# Tuning a nanobody against a 4Fe-4S binding domain protein

The starting design was a nanobody modelled with all three CDRs against a mostly helix-and-loop surface of a 4Fe-4S binding domain protein from Bacillota. Every structure here was computed, and each verdict on binding is a prediction drawn from scoring a modelled interface.

Target sequence: MGQYFNVKKNFGFGCMRLPLKGKDIDYENFSKMVDVFLENGFNYFDTAHGYMDGKSELALKKCLTTRYPRDQYVLTDKLSTHHFNRQEEIRPLLESQLQACGVEYFDFYLMHAQDKNIFDD

Starting nanobody: EVQLVESGGGLVQAGGSLGLSCSASGLPFGRFGYGWYRQAPGKQREFVARISNILRIRYADTVKGRFTISRDNAKNTVYLQMNSLKPEDTAVYYCSSILRRSDEYWGQGTLVTVSS

Folding the sequences together gives this model.
Amino acid sequence: MGQYFNVKKNFGFGCMRLPLKGKDIDYENFSKMVDVFLENGFNYFDTAHGYMDGKSELALKKCLTTRYPRDQYVLTDKLSTHHFNRQEEIRPLLESQLQACGVEYFDFYLMHAQDKNIFDD
Amino acid sequence: EVQLVESGGGLVQAGGSLGLSCSASGLPFGRFGYGWYRQAPGKQREFVARISNILRIRYADTVKGRFTISRDNAKNTVYLQMNSLKPEDTAVYYCSSILRRSDEYWGQGTLVTVSS
């Protein structure tokens, strides 16, 4: 019990692996999970552009951001360095991620490093 | 079953101060966001201030720097401190609460009159 309070950073909802119904995301189950998570006082969600082939960001729109006021949760999105080759590509990607998630801003936007060497690009 | 009760309204001279309270019952207070709205005679209801369940605060431009919203989760109460009041602040002030976009509740309002 006391160990949990020492790792509060781990109380986020990671959207890398969402519940499935067959091959598709189980939106009903995910919505219920979002509701329970928020009802228990947690408020941090994170996703990334590549999670579930882009379906993670879209599921957040359907199950979280269209259902709850934007200021009641913290949302982090990420962009892996292998999704772009030039700096000017970042802004259009960010805009597409905002649209996919159905929000006007992310609380945090992170570069998601991979095992690949970034010097190759 | 959900009740929001505003109090603290009254008559005050321009330049003065007034504190409003909103007492909430019948809901799990700490999970809701709360806001203050106002409606002057013959005008549409307008946003004044909001404080979320995670303590994010937003103000309308017309009140920023003069009004302060706060909440006390232990007392299930939301406050609006209004300073440097102007005749244009005259309105019925409403407390609102929201959990999901489909779950919004309103109080009956409290009248604030600012005389010149």

Numbering is sequential along each chain, rather than by an antibody scheme. In CDR1, R31 met the target's E39. CDR2 gathered around target D71 and Q72, with R50 forming a salt bridge to D71 and R56 another to D107. CDR3 lay along target Y68 and P69, while its R100 paired with target D35.

## 1. Y34F

Changing the nanobody's Y34 to phenylalanine left predicted affinity about where it started. Neither version of this CDR1 residue held a consistent contact with the target, so the hydroxyl appeared dispensable. Binder R100 picked up a hydrogen bond to target Y68, without evident benefit, and the starting design remained the running best.

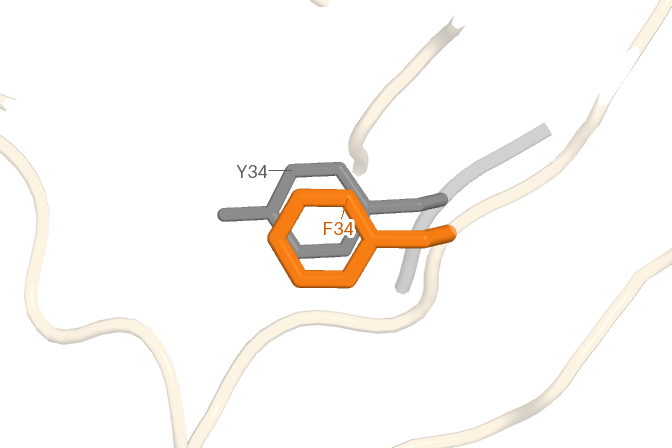
Y34F is shown with the old side chain gray and the new one orange; target residues, blue in these close-ups, are too distant to appear here. Each close-up shows one of several predicted models, with close polar atoms joined by dashes; the text counts only contacts that most of the models share.

## 2. R56L

With R56L in CDR2, the design ranked far worse. The arginine had rested against target D71, hydrogen-bonded to the Y73 backbone and formed a salt bridge with D107. Leucine can supply neither polar interaction, which probably explains why no reliable binding mode emerged.

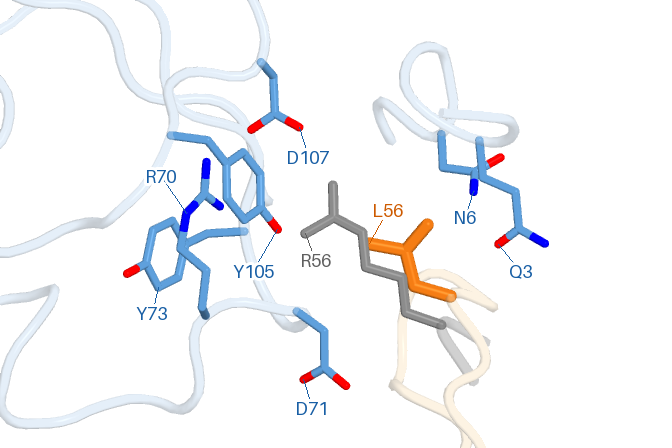
R56L is shown with target residues including R70, D71, Y73 and D107.

## 3. L99V

The CDR3 change L99V lowered predicted affinity. Leucine had leaned on target Y68 and made a backbone hydrogen bond to Q72, whereas the shorter valine only grazed Y68, P69 and Q72. Binder G33 and N53 gained hydrogen bonds to Q72, but these apparently could not replace the lost fit.

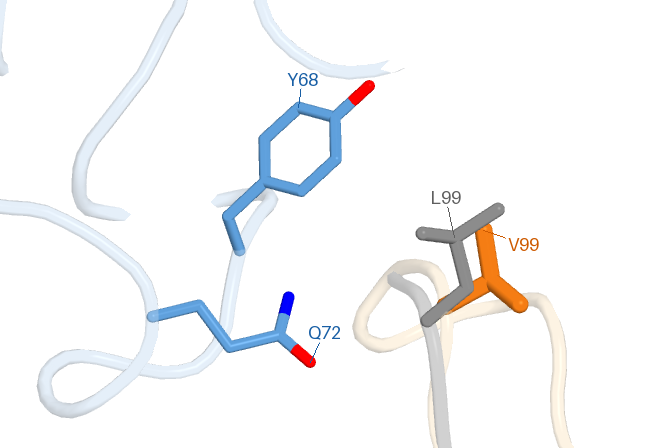
L99V is shown beside target Y68 and Q72.

## 4. R101S

R101S, also in CDR3, was inferior by the score. Arginine had stretched across target R67, Y68 and P69 and hydrogen-bonded to the backbones of T65 and Y68. Serine kept only the main-chain hydrogen bond with R67. Either the lost packing or the lost hydrogen bonds could have been responsible.

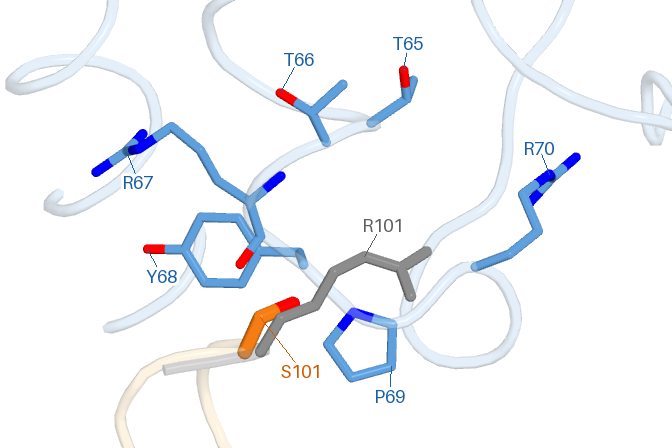
R101S is shown along the target stretch from T65 to R70.

## 5. L99A

Predicted affinity fell sharply with L99A. Leucine's contact with target Y68 gave way to a complex that could not be modelled with confidence. The decline from leucine through valine to alanine suggested that this position needed enough hydrophobic bulk to reach the target.

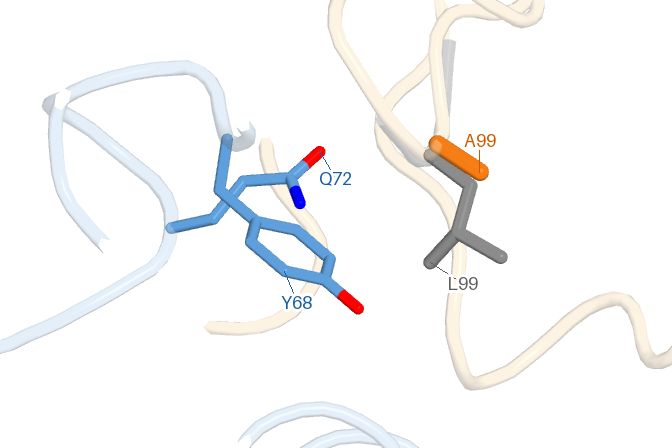
L99A is shown next to target Y68 and Q72.

## 6. I54P

The design carrying I54P in CDR2 ranked far below the running best. Isoleucine had nestled among target N43, D71, Q72 and Y73, and with proline the nanobody found no convincing placement. Proline has less reach and also constrains the backbone, so both packing and loop shape may have suffered.

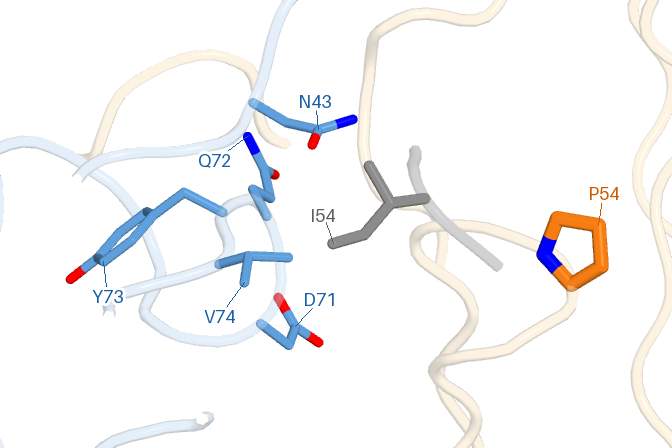
I54P is laid onto the earlier design's pose, near target N43, D71, Q72 and Y73.

## 7. I54S

I54S gave a much lower predicted affinity. Again, the docking became uncertain once isoleucine no longer filled the space by target N43 and Y73. Because serine lacks proline's backbone restriction, the missing nonpolar side chain looked like the common cause.

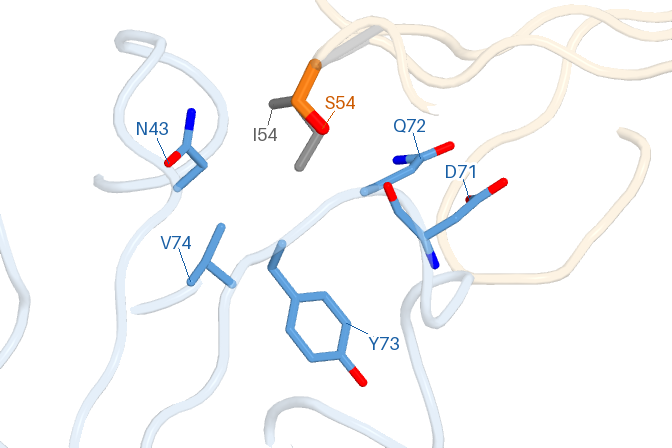
I54S is overlaid on the earlier design's pose, beside target N43, D71, Q72 and Y73.

## 8. R31I

Predicted affinity rose with R31I in CDR1. Isoleucine gave up arginine's hydrogen bond to the backbone of target E39 but still lay against that residue. Meanwhile, binder R100 gained a salt bridge with E39 and a hydrogen bond to Y68. Removing one arginine may have let the other pair with the glutamate. This design became the running best, and I31 was carried forward.

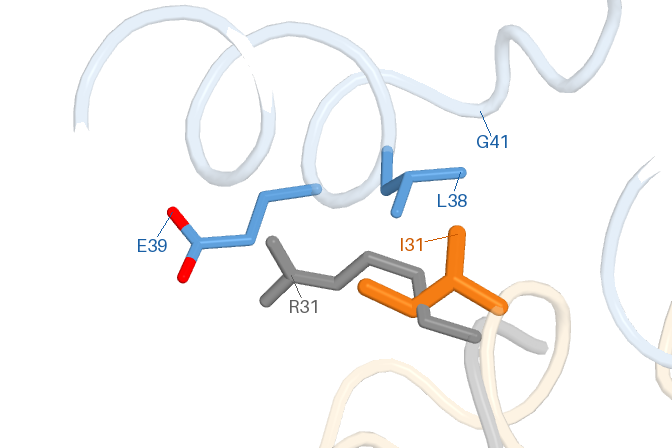
R31I is shown with target L38, E39 and G41.

## 9. R50L

R50L in CDR2 ranked worse than the R31I design. Leucine still touched target D71, but the salt bridge to it and the hydrogen bond to Q72 disappeared, and binder S52 and I54 lost their packing against Q72. Binder R58 took over the pairing with D71, and R101 gained a hydrogen bond to the target's T66 backbone. Neither seemed to make up for the looser hold on Q72.

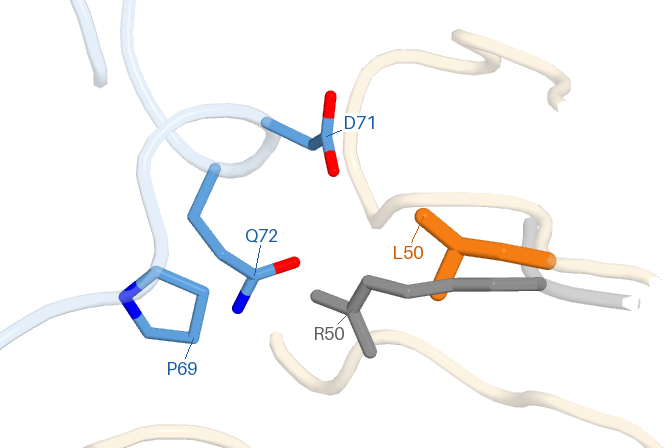
R50L is shown near target P69, D71 and Q72.

## 10. S52T

By the score, the CDR2 change S52T was level with the running best. Threonine preserved serine's hydrogen bond to the target's D71 backbone and its contacts with D71 and Q72, although neighbouring N53 slipped off Q72. The extra methyl group seemed tolerated but unhelpful, and serine stayed.

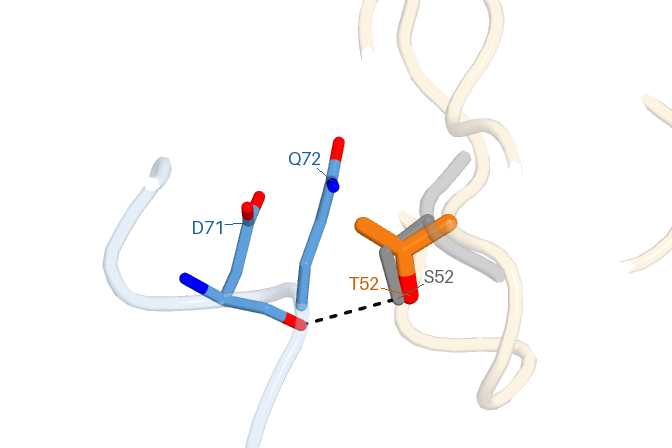
S52T is shown against target D71 and Q72.

## 11. R56S

R56S proved far inferior by the score. No dependable complex was found without the arginine's links to target D107 and the Y73 backbone. A hydrophobic replacement and a small polar one had now both fared badly, pointing to a need for length and positive charge together, even with the target's own R70 nearby.

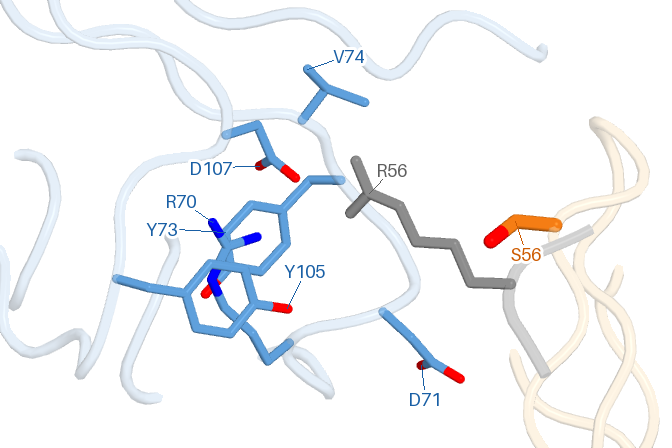
R56S is shown among target R70, D71, Y73, Y105 and D107.

## 12. L99F

With L99F, the design ranked better. Phenylalanine kept the contact with target Y68 and the backbone hydrogen bond to Q72, and also reached L38 and E39 on a neighbouring helix. That wider coverage plausibly outweighed binder S52 losing touch with Q72, and it fitted the size trend from alanine and valine. The running best now carried R31I and L99F.

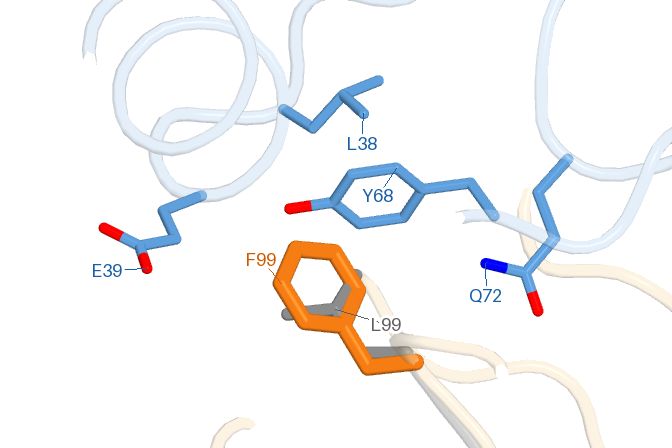
L99F is shown with target L38, E39, Y68 and Q72.

## 13. I98Q

I98Q in CDR3 made no real difference to predicted affinity. Glutamine sat against target P69 as isoleucine had, suggesting that this contact did not require a strictly hydrophobic residue. Binder R101 added a contact with target T66, while R100 drew near the similarly charged R67. The change was not kept.

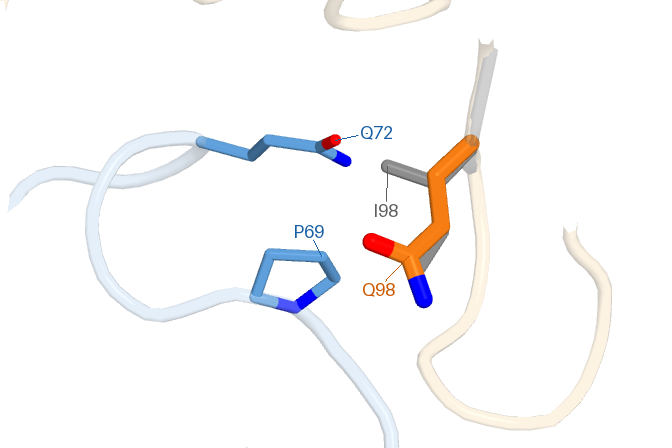
I98Q is shown beside target P69 and Q72.

## 14. R101L

The R101L design roughly tied with the running best. Leucine lost the hydrogen bonds to the target's T65 and Y68 backbones, yet still covered R67, Y68 and P69 and kept the main-chain bond with R67. Set beside the earlier serine result, this implied that packing mattered more here than charge or side-chain hydrogen bonds. Arginine was retained.

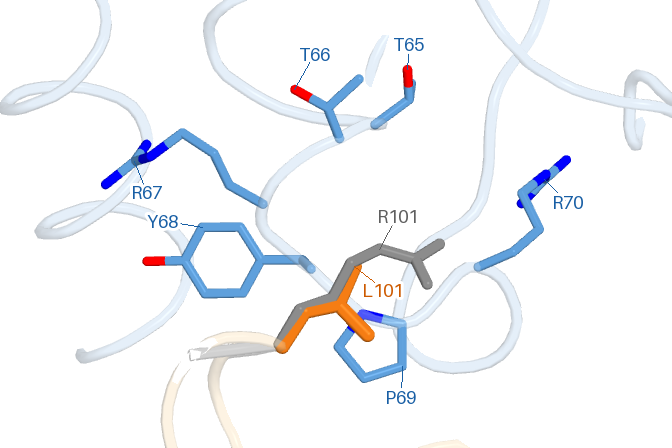
R101L is shown alongside target residues T65 through R70.

## 15. I54G

Predicted affinity was lower with I54G. Glycine kept none of isoleucine's contacts with target N43, D71, Q72 and Y73. Hydrogen bonds to Q72 also shifted, with binder R50 and F99 losing theirs as I31 and N53 gained backbone ones. The drop was milder than with proline or serine, but those were tried in an earlier design, so glycine was not necessarily the gentler replacement.

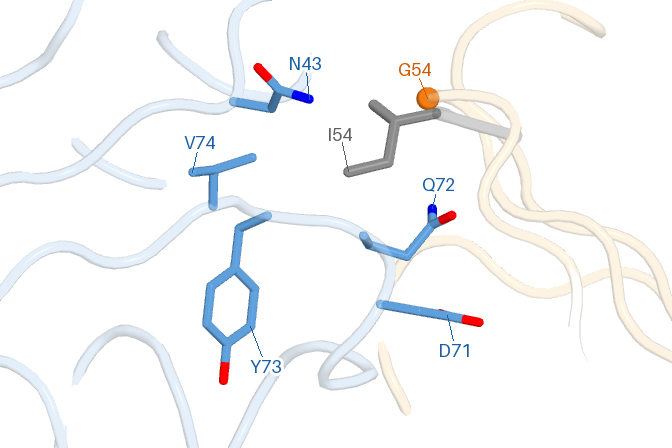
I54G is shown with target N43, D71, Q72 and Y73.

## 16. I31H

I31H ranked worse than the running best. Histidine stayed against target E39 and restored the hydrogen bond to its backbone that arginine had once made, so the contacts alone did not explain the decline. Isoleucine had now outranked two polar residues that both formed this bond.

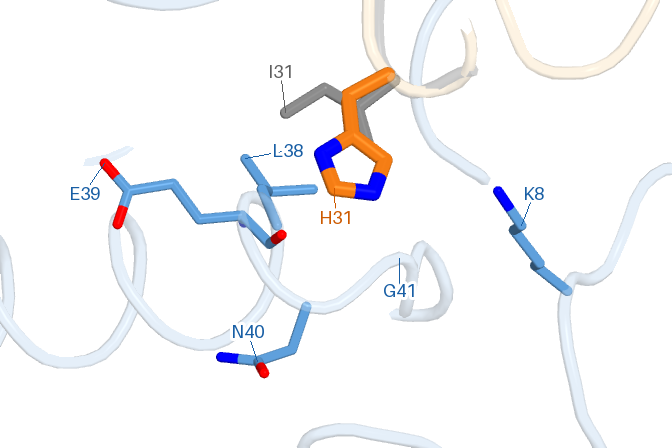
I31H is shown near target L38, E39, N40 and G41.

## What the predictions favor

The overall best was design 12, carrying R31I and L99F. It ranked far better than the start, although its predicted interface was only moderately confident.

Final nanobody: EVQLVESGGGLVQAGGSLGLSCSASGLPFGIFGYGWYRQAPGKQREFVARISNILRIRYADTVKGRFTISRDNAKNTVYLQMNSLKPEDTAVYYCSSIFRRSDEYWGQGTLVTVSS

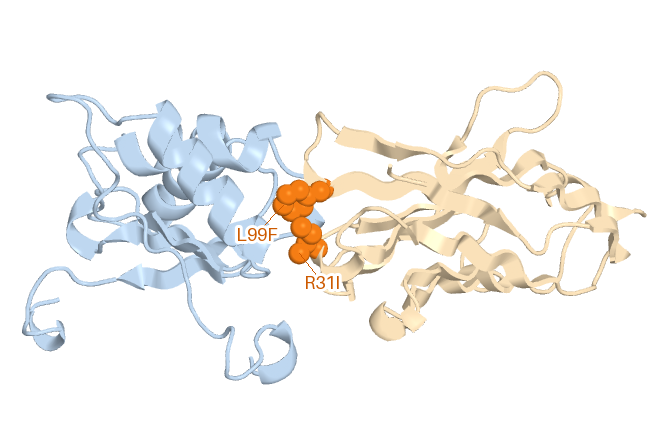
The final complex is shown with the target pale blue, the binder pale orange and the changed side chains, I31 and F99, as orange spheres.

For this target, the predictions favor a CDR2 that combines positive charge with close packing. Binder R56 reaches target D107 and the Y73 backbone, R50 holds D71 and Q72, and I54 fills the space by N43 and Y73. Every replacement tried at these three positions lowered predicted affinity.

In CDR3, they favor a large hydrophobic residue at 99, with phenylalanine spanning target L38, E39 and Y68, and a side chain at 101 big enough to cover R67 through P69, whether arginine or leucine. At 31 in CDR1, isoleucine is preferred beside target E39, which pairs with binder R100 along with D35, though R100 itself was never varied. Positions 34, 52 and 98 each tolerated the one alternative tried.

The changes to avoid, on these predictions, are shrinking 54, 99 or 101, removing the arginine at 50 or 56, and trading isoleucine at 31 for a polar residue just to gain a hydrogen bond.